Engineer: The target is a YlxR domain-containing protein from Micrococcaceae: MVPVRTCIGCRREVAQDKAIRLALTAAQNAEPAPPLVVWDTDRALPGRGAWLHRQRECLETALKRKAFNRAFRRTVDPRTLELHDIIGTDG

The starting nanobody, numbered sequentially along its chain, is: QVQLQESGGGLVQPGGSLRLSCAASGFTFSNNWMYWVRQAPEKGLEWVSTIIPKGNITYYKDSVKGRFTVSRDNAKNTLYLQMNSLKPEDAAQYYCATPKGRYSRLYYRGQGTQVTVSS

Folding the sequences together gives this model.
């Protein structure tokens, strides 16, 4: 049985195997920019996670509505999150 | 080579306004996330604001929300920070910045422009 998660983009339920986990990089308290949000495809990174459908619309909505800040309860930097990182898994 | 040059700083009274500019060259400005950071005496660097490449999504440190507005003009390779309702705690050297790489923790920065708020 596959766990069900909430996509932070569209706010709808998604089966865990149909979503991608997001996590923060290691804490960088001295850095001038907020911590980076990264795709955690192997579900290996510690700490709070968030989940997103593997779809352009969900990523764009999450960026527009600042869903990453809400999900991680702090200001975070989503600049690393590009759609081709998750769609190109077949290529 | 990446070059960033901030301008528009100065001395203002509390409650005043300033508009900072950052002229960029040596990289494809319209493809890069841009950041404002600041440094006050006796403090480390502090993130202030972020704007995505397209310019339609912006992020702010909580203490400046509603007072500061970041914008960009990709045709002019220029980043802006409109600062309204300035407070003494906003006094700092302000820098525009962009990461040296997508995942890099290192940033290119300009020499900065000084904002002083006298009471």
């Amino acid at each position: 049985m596959v766990p069900v998660r909430t996509c932070i983009g569209c706010r709808r339920e998604v089966a865990q195997d149909k979503a991608i986990r997001l996590a923060l990089t290691a804490a960088q308290n001295a850095e001038p920019a907020p911590p980076l949000v990264v795709w955690d495809t192997d579900r290996a990174l510690p700490g709070r996670g968030a989940w997103l459908h593997r779809q352009r619309e969900c990523l764009e909505t999450a960026l527009k509505r600042k869903a990453f800040n809400r999900a991680f309860r702090r200001t975070v930097d989503p600049r690393t999150l590009e759609l081709h990182d998750i769609i190109g898994t077949d290529g | 080579q990446v070059q960033l040059q901030e301008s528009g700083g100065g001395l203002v009274q509390p409650g005043g306004s300033l508009r900072l500019s950052c002229a960029a060259s040596g990289f494809t400005f319209s493809n890069n996330w841009m950041y404002w950071v600041r440094q006050a005496p006796e403090k480390g660097l502090e993130w202030v604001s972020t704007i995505i490449p397209k310019g339609n999504i912006t992020y702010y440190k909580d203490s400046v929300k509603g007072r500061f507005t970041v914008s960009r003009d990709n045709a002019k390779n220029t980043l802006y920070l409109q600062m309204n309702s300035l407070k003494p705690e906003d006094a700092a050297q302000y820098y525009c910045a962009t990461p040296k790489g997508r995942y890099s923790r290192l940033y290119y920065r300009g020499q900065g422009t000084q904002v002083t708020v006298s009471s």

Analyst: Every structure and outcome here comes from computed predictions, not measurements.

Engineer: Does Tyr35Arg/Arg105Thr impair the nanobody's binding to the target?

Analyst: Yes, predicted binding is severely impaired. Binder Tyr35 in CDR1 hydrogen-bonds to target Asp77 and Arg79, while Arg105 in CDR3 rests against target Gln28. The variant has no reliable pose. An arginine at 35 may repel target Arg79, but neither substitution is isolated.

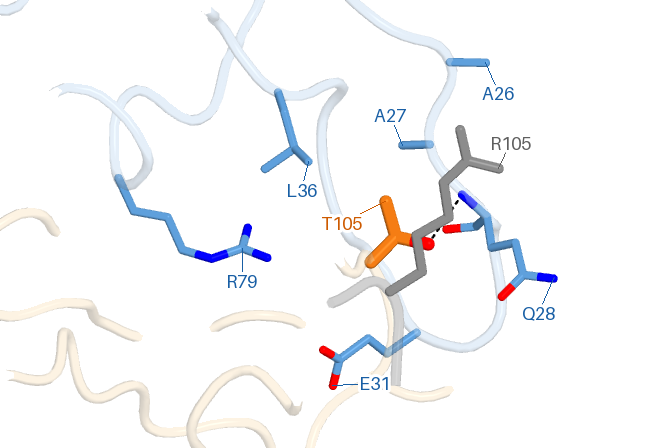
Arg105Thr, old side chain gray and new orange, is shown with target Gln28, Glu31 and Leu36 in blue. These views use one predicted model apiece and draw its polar contacts as dashes; the discussion ignores those that don't recur across predictions.

Engineer: I'm curious whether Pro99Arg/Tyr103Leu/Tyr107Met holds the target more firmly than the running best does.

Analyst: No, far less firmly in the model, with no dependable placement. The original CDR3 residues touch target Arg79 through Pro99, Val38 and Thr80 through Tyr103, and Ala33 through Tyr107, which also hydrogen-bonds to Arg79. Added positive charge beside that arginine is one possible cause.

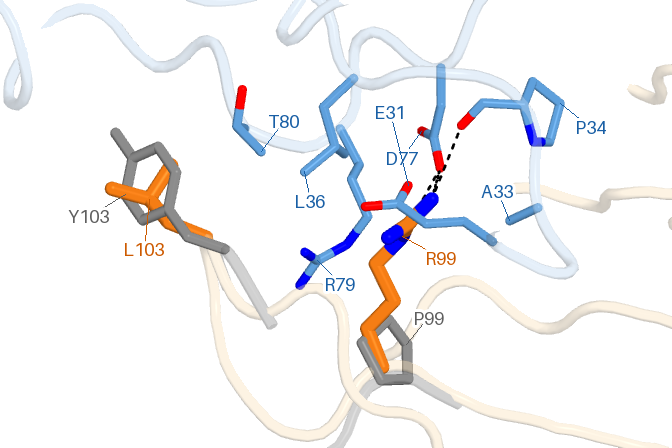
Pro99Arg and Tyr103Leu are shown with target Asp77, Arg79 and Thr80.

Engineer: Is the Arg105Tyr variant a poorer binder than the running best?

Analyst: No, it is predicted to be about equivalent. Tyrosine trades the contact with target Gln28 for hydrogen bonds to Thr25 and the Leu36 backbone, plus packing against Ala27 and Leu36. These bring no clear gain, so the starting design stays.

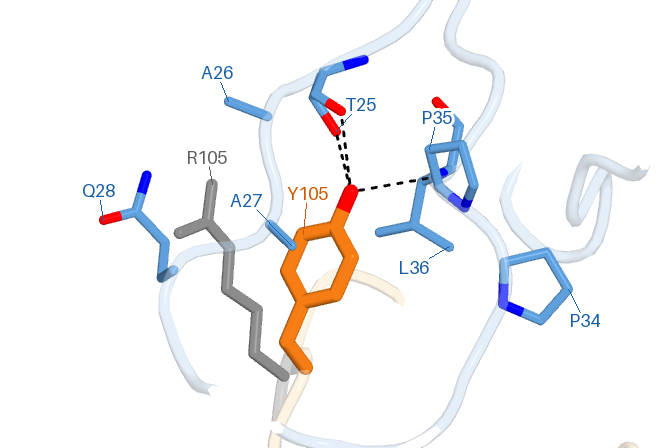
Arg105Tyr is shown with target Thr25, Ala27 and Leu36.

Engineer: How does Ser104Phe/Tyr107Gly affect the thermodynamic favourability of binding?

Analyst: It is predicted to go down, and the pose becomes uncertain. Both original CDR3 residues hydrogen-bond with target Arg79, Ser104 by a backbone bond. Glycine removes the side chain at 107 and phenylalanine may crowd the loop; either could be responsible.

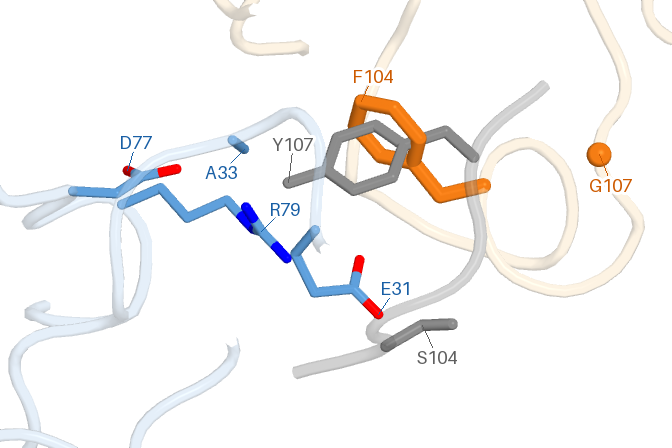
Ser104Phe/Tyr107Gly is overlaid on the earlier pose beside target Ala33 and Arg79.

Engineer: Does Tyr103Ser impair binding?

Analyst: Yes, computed binding is impaired, with no trustworthy pose. The binder's tyrosine lies against target Val38 and Thr80, and serine is probably too small and polar to cover that patch.

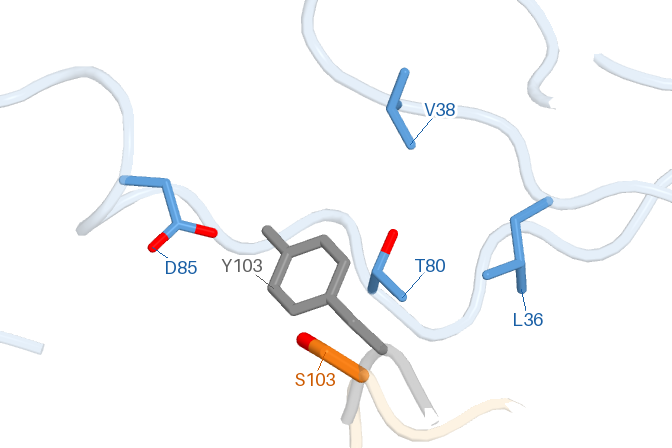
Tyr103Ser is shown with target Val38 and Thr80.

Engineer: I'd appreciate your insight on whether Trp33Glu/Ile57Gln/Tyr103Arg binds more firmly than the running best.

Analyst: No, it is expected to bind far less firmly. Trp33 in CDR1 covers target Pro78 and Arg79, Ile57 in CDR2 meets target Leu63 and Lys64, and binder Tyr103 supplies further packing. Making them all polar or charged plausibly strips away hydrophobic contact, though the variant cannot be placed reliably.

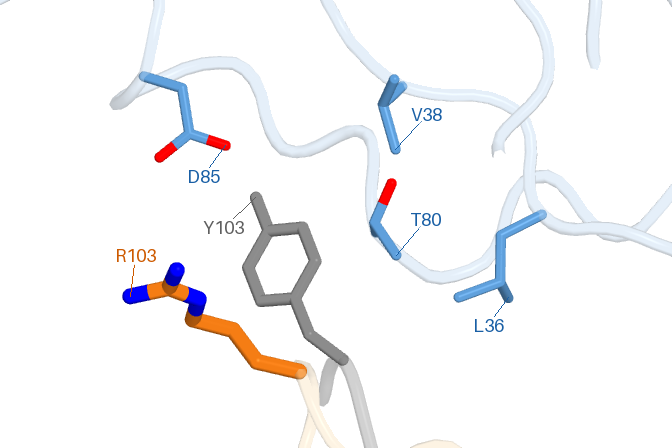
Tyr103Arg is overlaid on the earlier pose beside target Val38 and Thr80.

Engineer: Is the Arg102Asp variant a poorer binder?

Analyst: Yes, a far poorer one by prediction, without a settled pose. Arg102 in CDR3 forms salt bridges with target Glu82 and Asp85, and backbone hydrogen bonds with Arg79 and Thr80. Reversing its charge likely turns attraction to this acidic patch into repulsion.

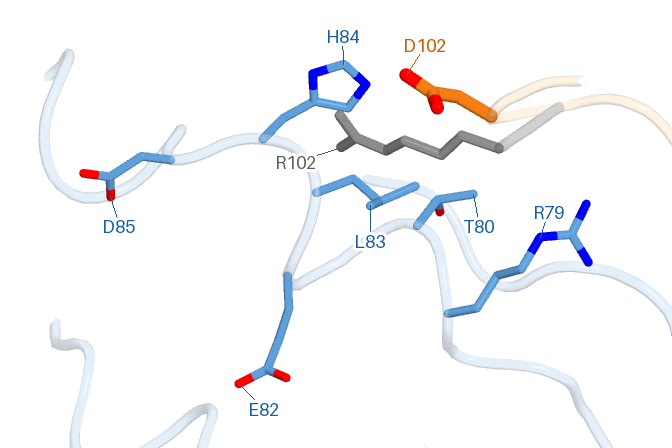
Arg102Asp is shown with target Thr80, Glu82 and Asp85.

Engineer: How is the favourability of binding affected by Tyr35Glu/Ser104Phe/Arg105Leu?

Analyst: It falls sharply in the model, leaving no credible pose. Glutamate replaces a hydrogen-bond partner of target Asp77 with a like charge, which may repel it. The other substitutions could disturb contacts with target Arg79 and Gln28, so the cause is unresolved.

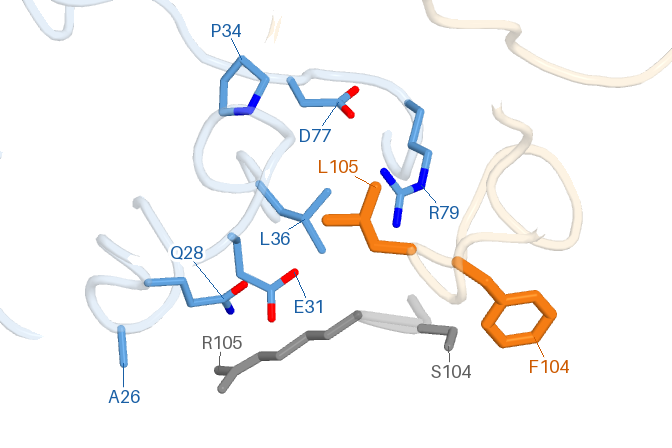
Ser104Phe and Arg105Leu are overlaid on the earlier pose beside target Gln28 and Arg79.

Engineer: Does Trp33Ser impair binding?

Analyst: Yes, predicted binding is weaker and the placement uncertain. The binder's broad indole ring lies against target Pro78 and Arg79, a surface that serine presumably cannot span.

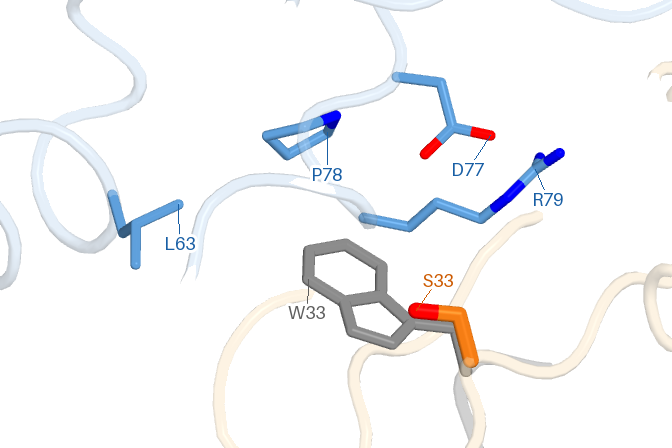
Trp33Ser is shown with target Pro78 and Arg79.

Engineer: I'm curious whether Ile57Leu/Thr58Gln/Tyr103Leu leaves the target bound more firmly.

Analyst: Yes, more firmly by prediction, making this design the running best. Binder Leu57 meets target Lys66 instead of Leu63 and Lys64, and binder Gln58 keeps the backbone hydrogen bond to Lys66. Binder Leu103 still touches target Thr80, suggesting that a nonaromatic hydrophobe suffices there.

Elsewhere, binder Tyr35, Trp47 and Tyr59 gain packing against target Ala33, Pro32 and Pro78 respectively, while Tyr59 loses its hydrogen bond to the target's Leu63 backbone. No single substitution can take the credit.

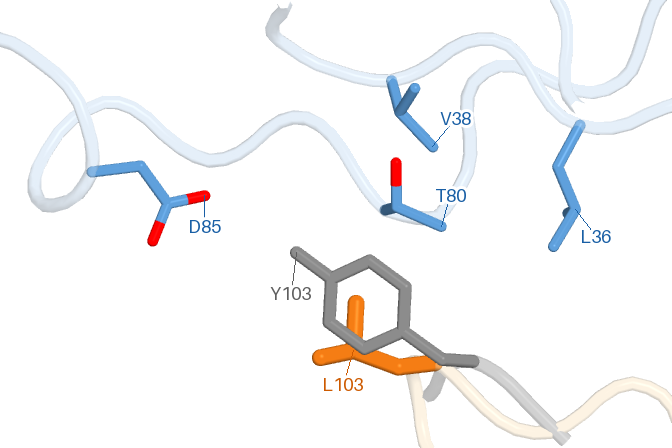
Tyr103Leu is shown with target Val38 and Thr80.

Engineer: Is the Leu57Ile/Arg105Tyr variant a poorer binder than this running best?

Analyst: Yes, it is predicted to be poorer. Binder Ile57 returns from target Lys66 to Leu63 and Lys64, and binder Tyr59 regains its bond to Leu63. Tyrosine at 105 hydrogen-bonds to target Thr25 but loses arginine's current salt bridge to Glu31 and bond to the Ala26 backbone. Arg105Tyr alone is neutral in the starting design, which points tentatively to position 57, although the background differs.

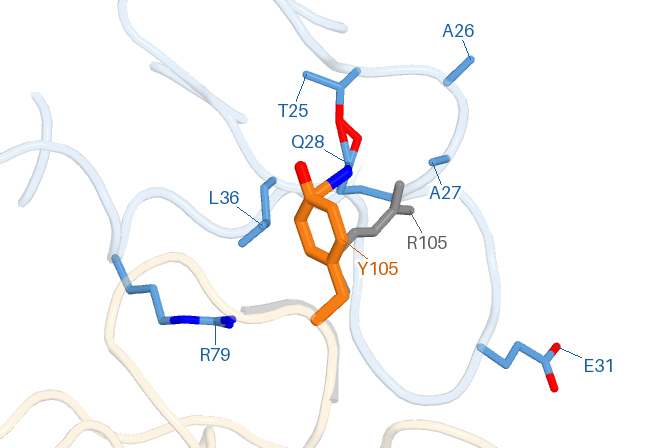
Arg105Tyr is shown with target Thr25, Ala26 and Glu31.

Engineer: What does Tyr35Gln/Leu57Gln/Arg105Ser do to the favourability of binding?

Analyst: Computed favourability drops steeply, and no reliable pose emerges. The substitutions remove the ring bonded to target Asp77 and Arg79, the leucine against Lys66 and the charge paired with Glu31. Any of these losses could contribute.

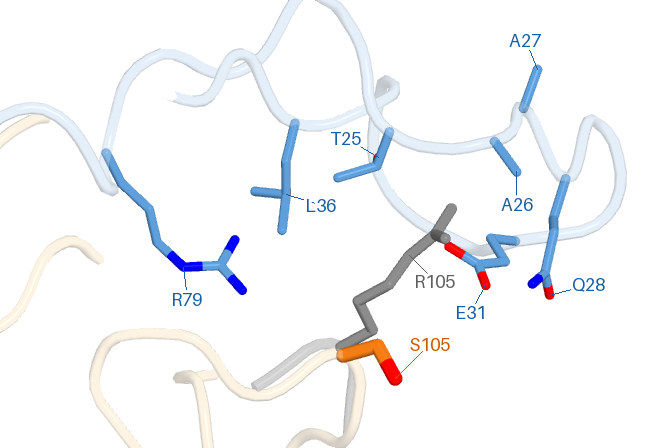
Arg105Ser is overlaid on the earlier pose beside target Ala26, Gln28 and Glu31.

Engineer: Does Tyr59Glu impair binding?

Analyst: No, it improves predicted binding and is carried forward. This CDR2 tyrosine rests against target Lys66 and Pro78. Glutamate gives up Pro78 but keeps the Lys66 contact, adding a salt bridge to it and a hydrogen bond to target Asn69. Charge pairing apparently suits this site better than aromatic packing.

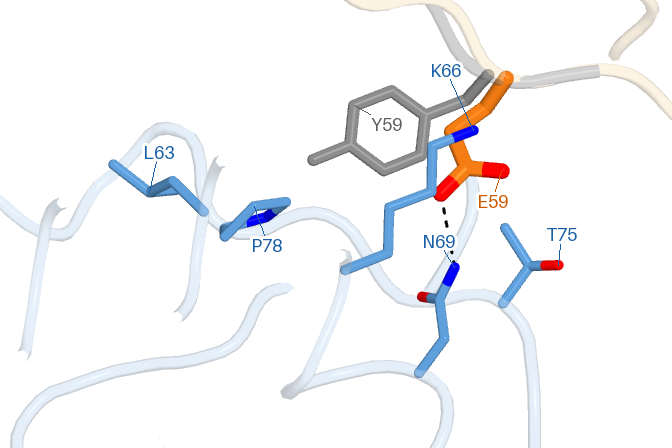
Tyr59Glu is shown with target Lys66, Asn69 and Pro78.

Engineer: I wonder whether Glu59Asp/Ser104Asp/Arg105Asn holds the target more firmly than the running best.

Analyst: No, far less firmly in the model, with no dependable pose. A shorter acid at 59 may miss target Lys66, while the CDR3 substitutions could upset backbone hydrogen bonds with target Arg79 and Ala26. This design cannot separate those effects.

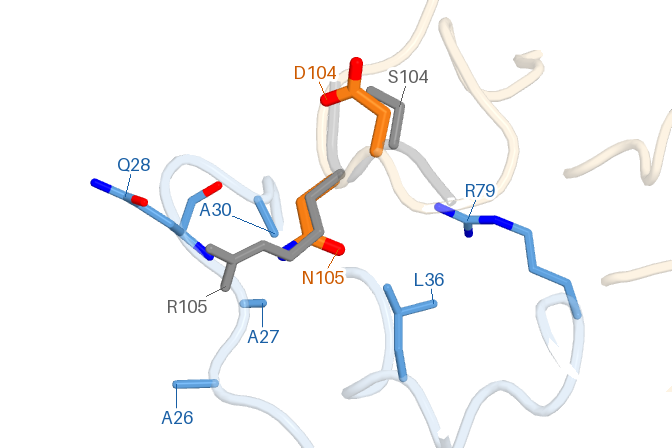
Ser104Asp and Arg105Asn are shown with target Ala26, Leu36 and Arg79.

Engineer: Is the Gly55Tyr/Tyr107Phe variant a poorer binder?

Analyst: No, it is a better binder by prediction and becomes the running best. Gly55 in CDR2 has no steady contact, whereas tyrosine reaches target Leu63 and Lys64. Binder Phe107 exchanges a hydrogen bond to target Arg79 for packing against Pro32 and Arg79.

Binder Leu57 and Glu59 also gain contacts with target Lys64 and Thr75 respectively. Binder Tyr35 and Arg102 lose their hydrogen bonds to Arg79, and Arg102 its packing against target Thr80. The new packing seems to outweigh these losses, though each substitution's share is unknown.

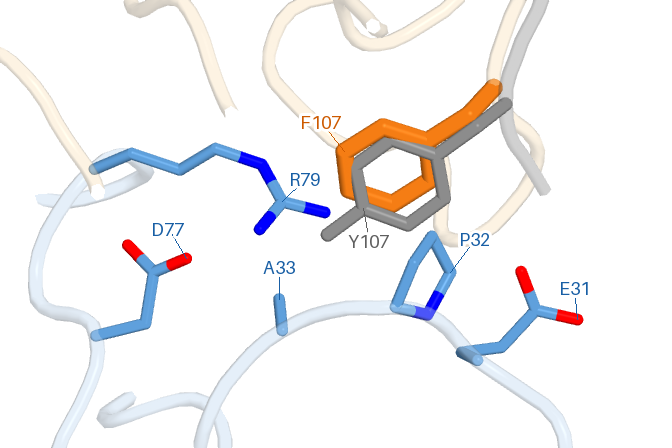
Tyr107Phe is shown with target Pro32 and Arg79.

Engineer: How does Glu59Asp alone affect the favourability of binding?

Analyst: It goes down in the prediction. Aspartate keeps the hydrogen bond to target Asn69 but loses the Lys66 salt bridge and the packing against Lys66 and Thr75. The charge is unchanged, so reach is the likely difference.

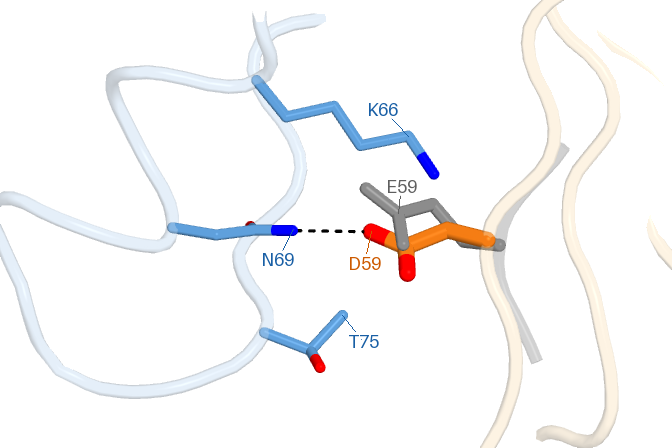
Glu59Asp is shown with target Lys66, Asn69 and Thr75.

Engineer: Does Leu57Glu/Glu59Tyr/Leu106Tyr impair binding?

Analyst: Yes, modelled binding is greatly impaired, and the pose is unreliable. The binder loses the leucine against target Lys64 and Lys66 and the glutamate paired with Lys66; an acid at 57 apparently does not compensate. Leu106 in CDR3 has no steady target contact, so its part is unclear.

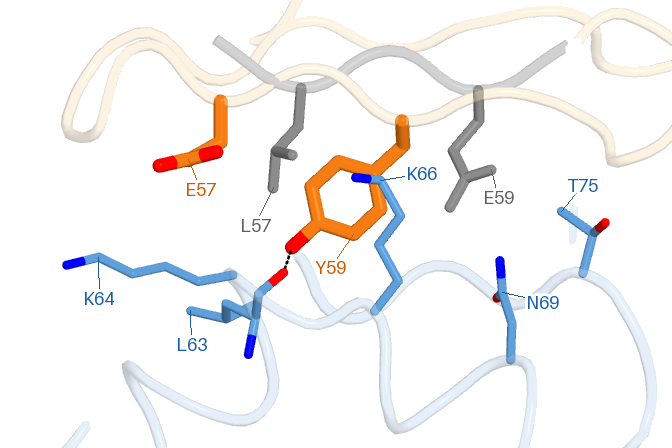
Leu57Glu and Glu59Tyr are shown with target Lys64, Lys66 and Asn69.

Engineer: I'm curious whether Glu59Tyr/Leu106Glu binds more firmly than the running best.

Analyst: No, it is expected to bind far less firmly, with no clear placement. Losing the salt bridge to target Lys66 probably matters, but earlier designs dock with tyrosine at 59. Leu106Glu may therefore contribute, in a way the contacts do not explain.

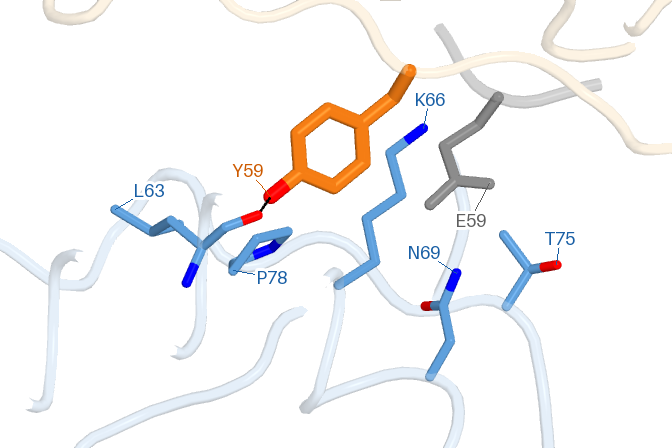
Glu59Tyr is shown with target Lys66, Asn69 and Pro78.

Engineer: Is the Tyr35Ile/Phe107Leu variant a poorer binder?

Analyst: Yes, much poorer by prediction, and its pose is uncertain. Binder Tyr35 touches target Ala33 and hydrogen-bonds to Asp77, while binder Phe107 lies against target Pro32 and Arg79. Isoleucine cannot make that bond, and both smaller side chains may leave gaps.

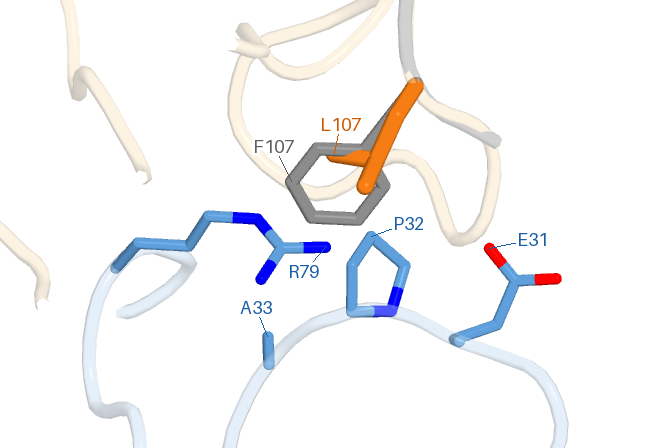
Phe107Leu is overlaid on the earlier pose beside target Pro32 and Arg79.

Engineer: Which design is best overall?

Analyst: The one carrying Gly55Tyr/Ile57Leu/Thr58Gln/Tyr59Glu/Tyr103Leu/Tyr107Phe, which has a confidently modelled interface and is predicted to bind far better than the start: QVQLQESGGGLVQPGGSLRLSCAASGFTFSNNWMYWVRQAPEKGLEWVSTIIPKYNLQEYKDSVKGRFTVSRDNAKNTLYLQMNSLKPEDAAQYYCATPKGRLSRLFYRGQGTQVTVSS

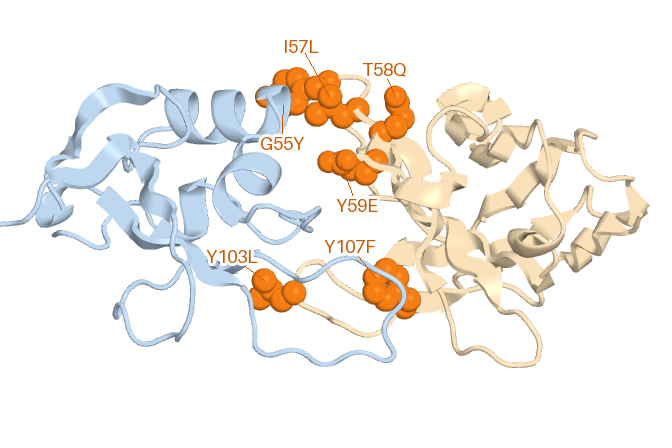
The final complex shows the target in pale blue, the binder in pale orange and the substituted side chains as orange spheres.

Engineer: What does this target want from a binder?

Analyst: The predictions favor aromatic rings around the target's Asp77 to Arg79 and Pro32 to Pro34 loop segments, supplied by binder Trp33, Tyr35 and Phe107 and supported by framework Val37 and Trp47. They also favor long, complementary charges: binder Glu59 for target Lys66, and binder Arg102 for target Glu82 and Asp85.

Binder Tyr55 and Leu57 cover target Leu63, Lys64 and Lys66, and binder Leu103 meets target Thr80, though these enter only through combined substitutions. Binder Pro99 and Ser104 remain against target Arg79, and Arg105 beside target Thr25 and Gln28.

Single substitutions argue against serine at 33 or 103 and aspartate at 59 or 102. Less directly, the predictions discourage removing the rings at 35 and 107, or placing bulk or charge at 99 and 104.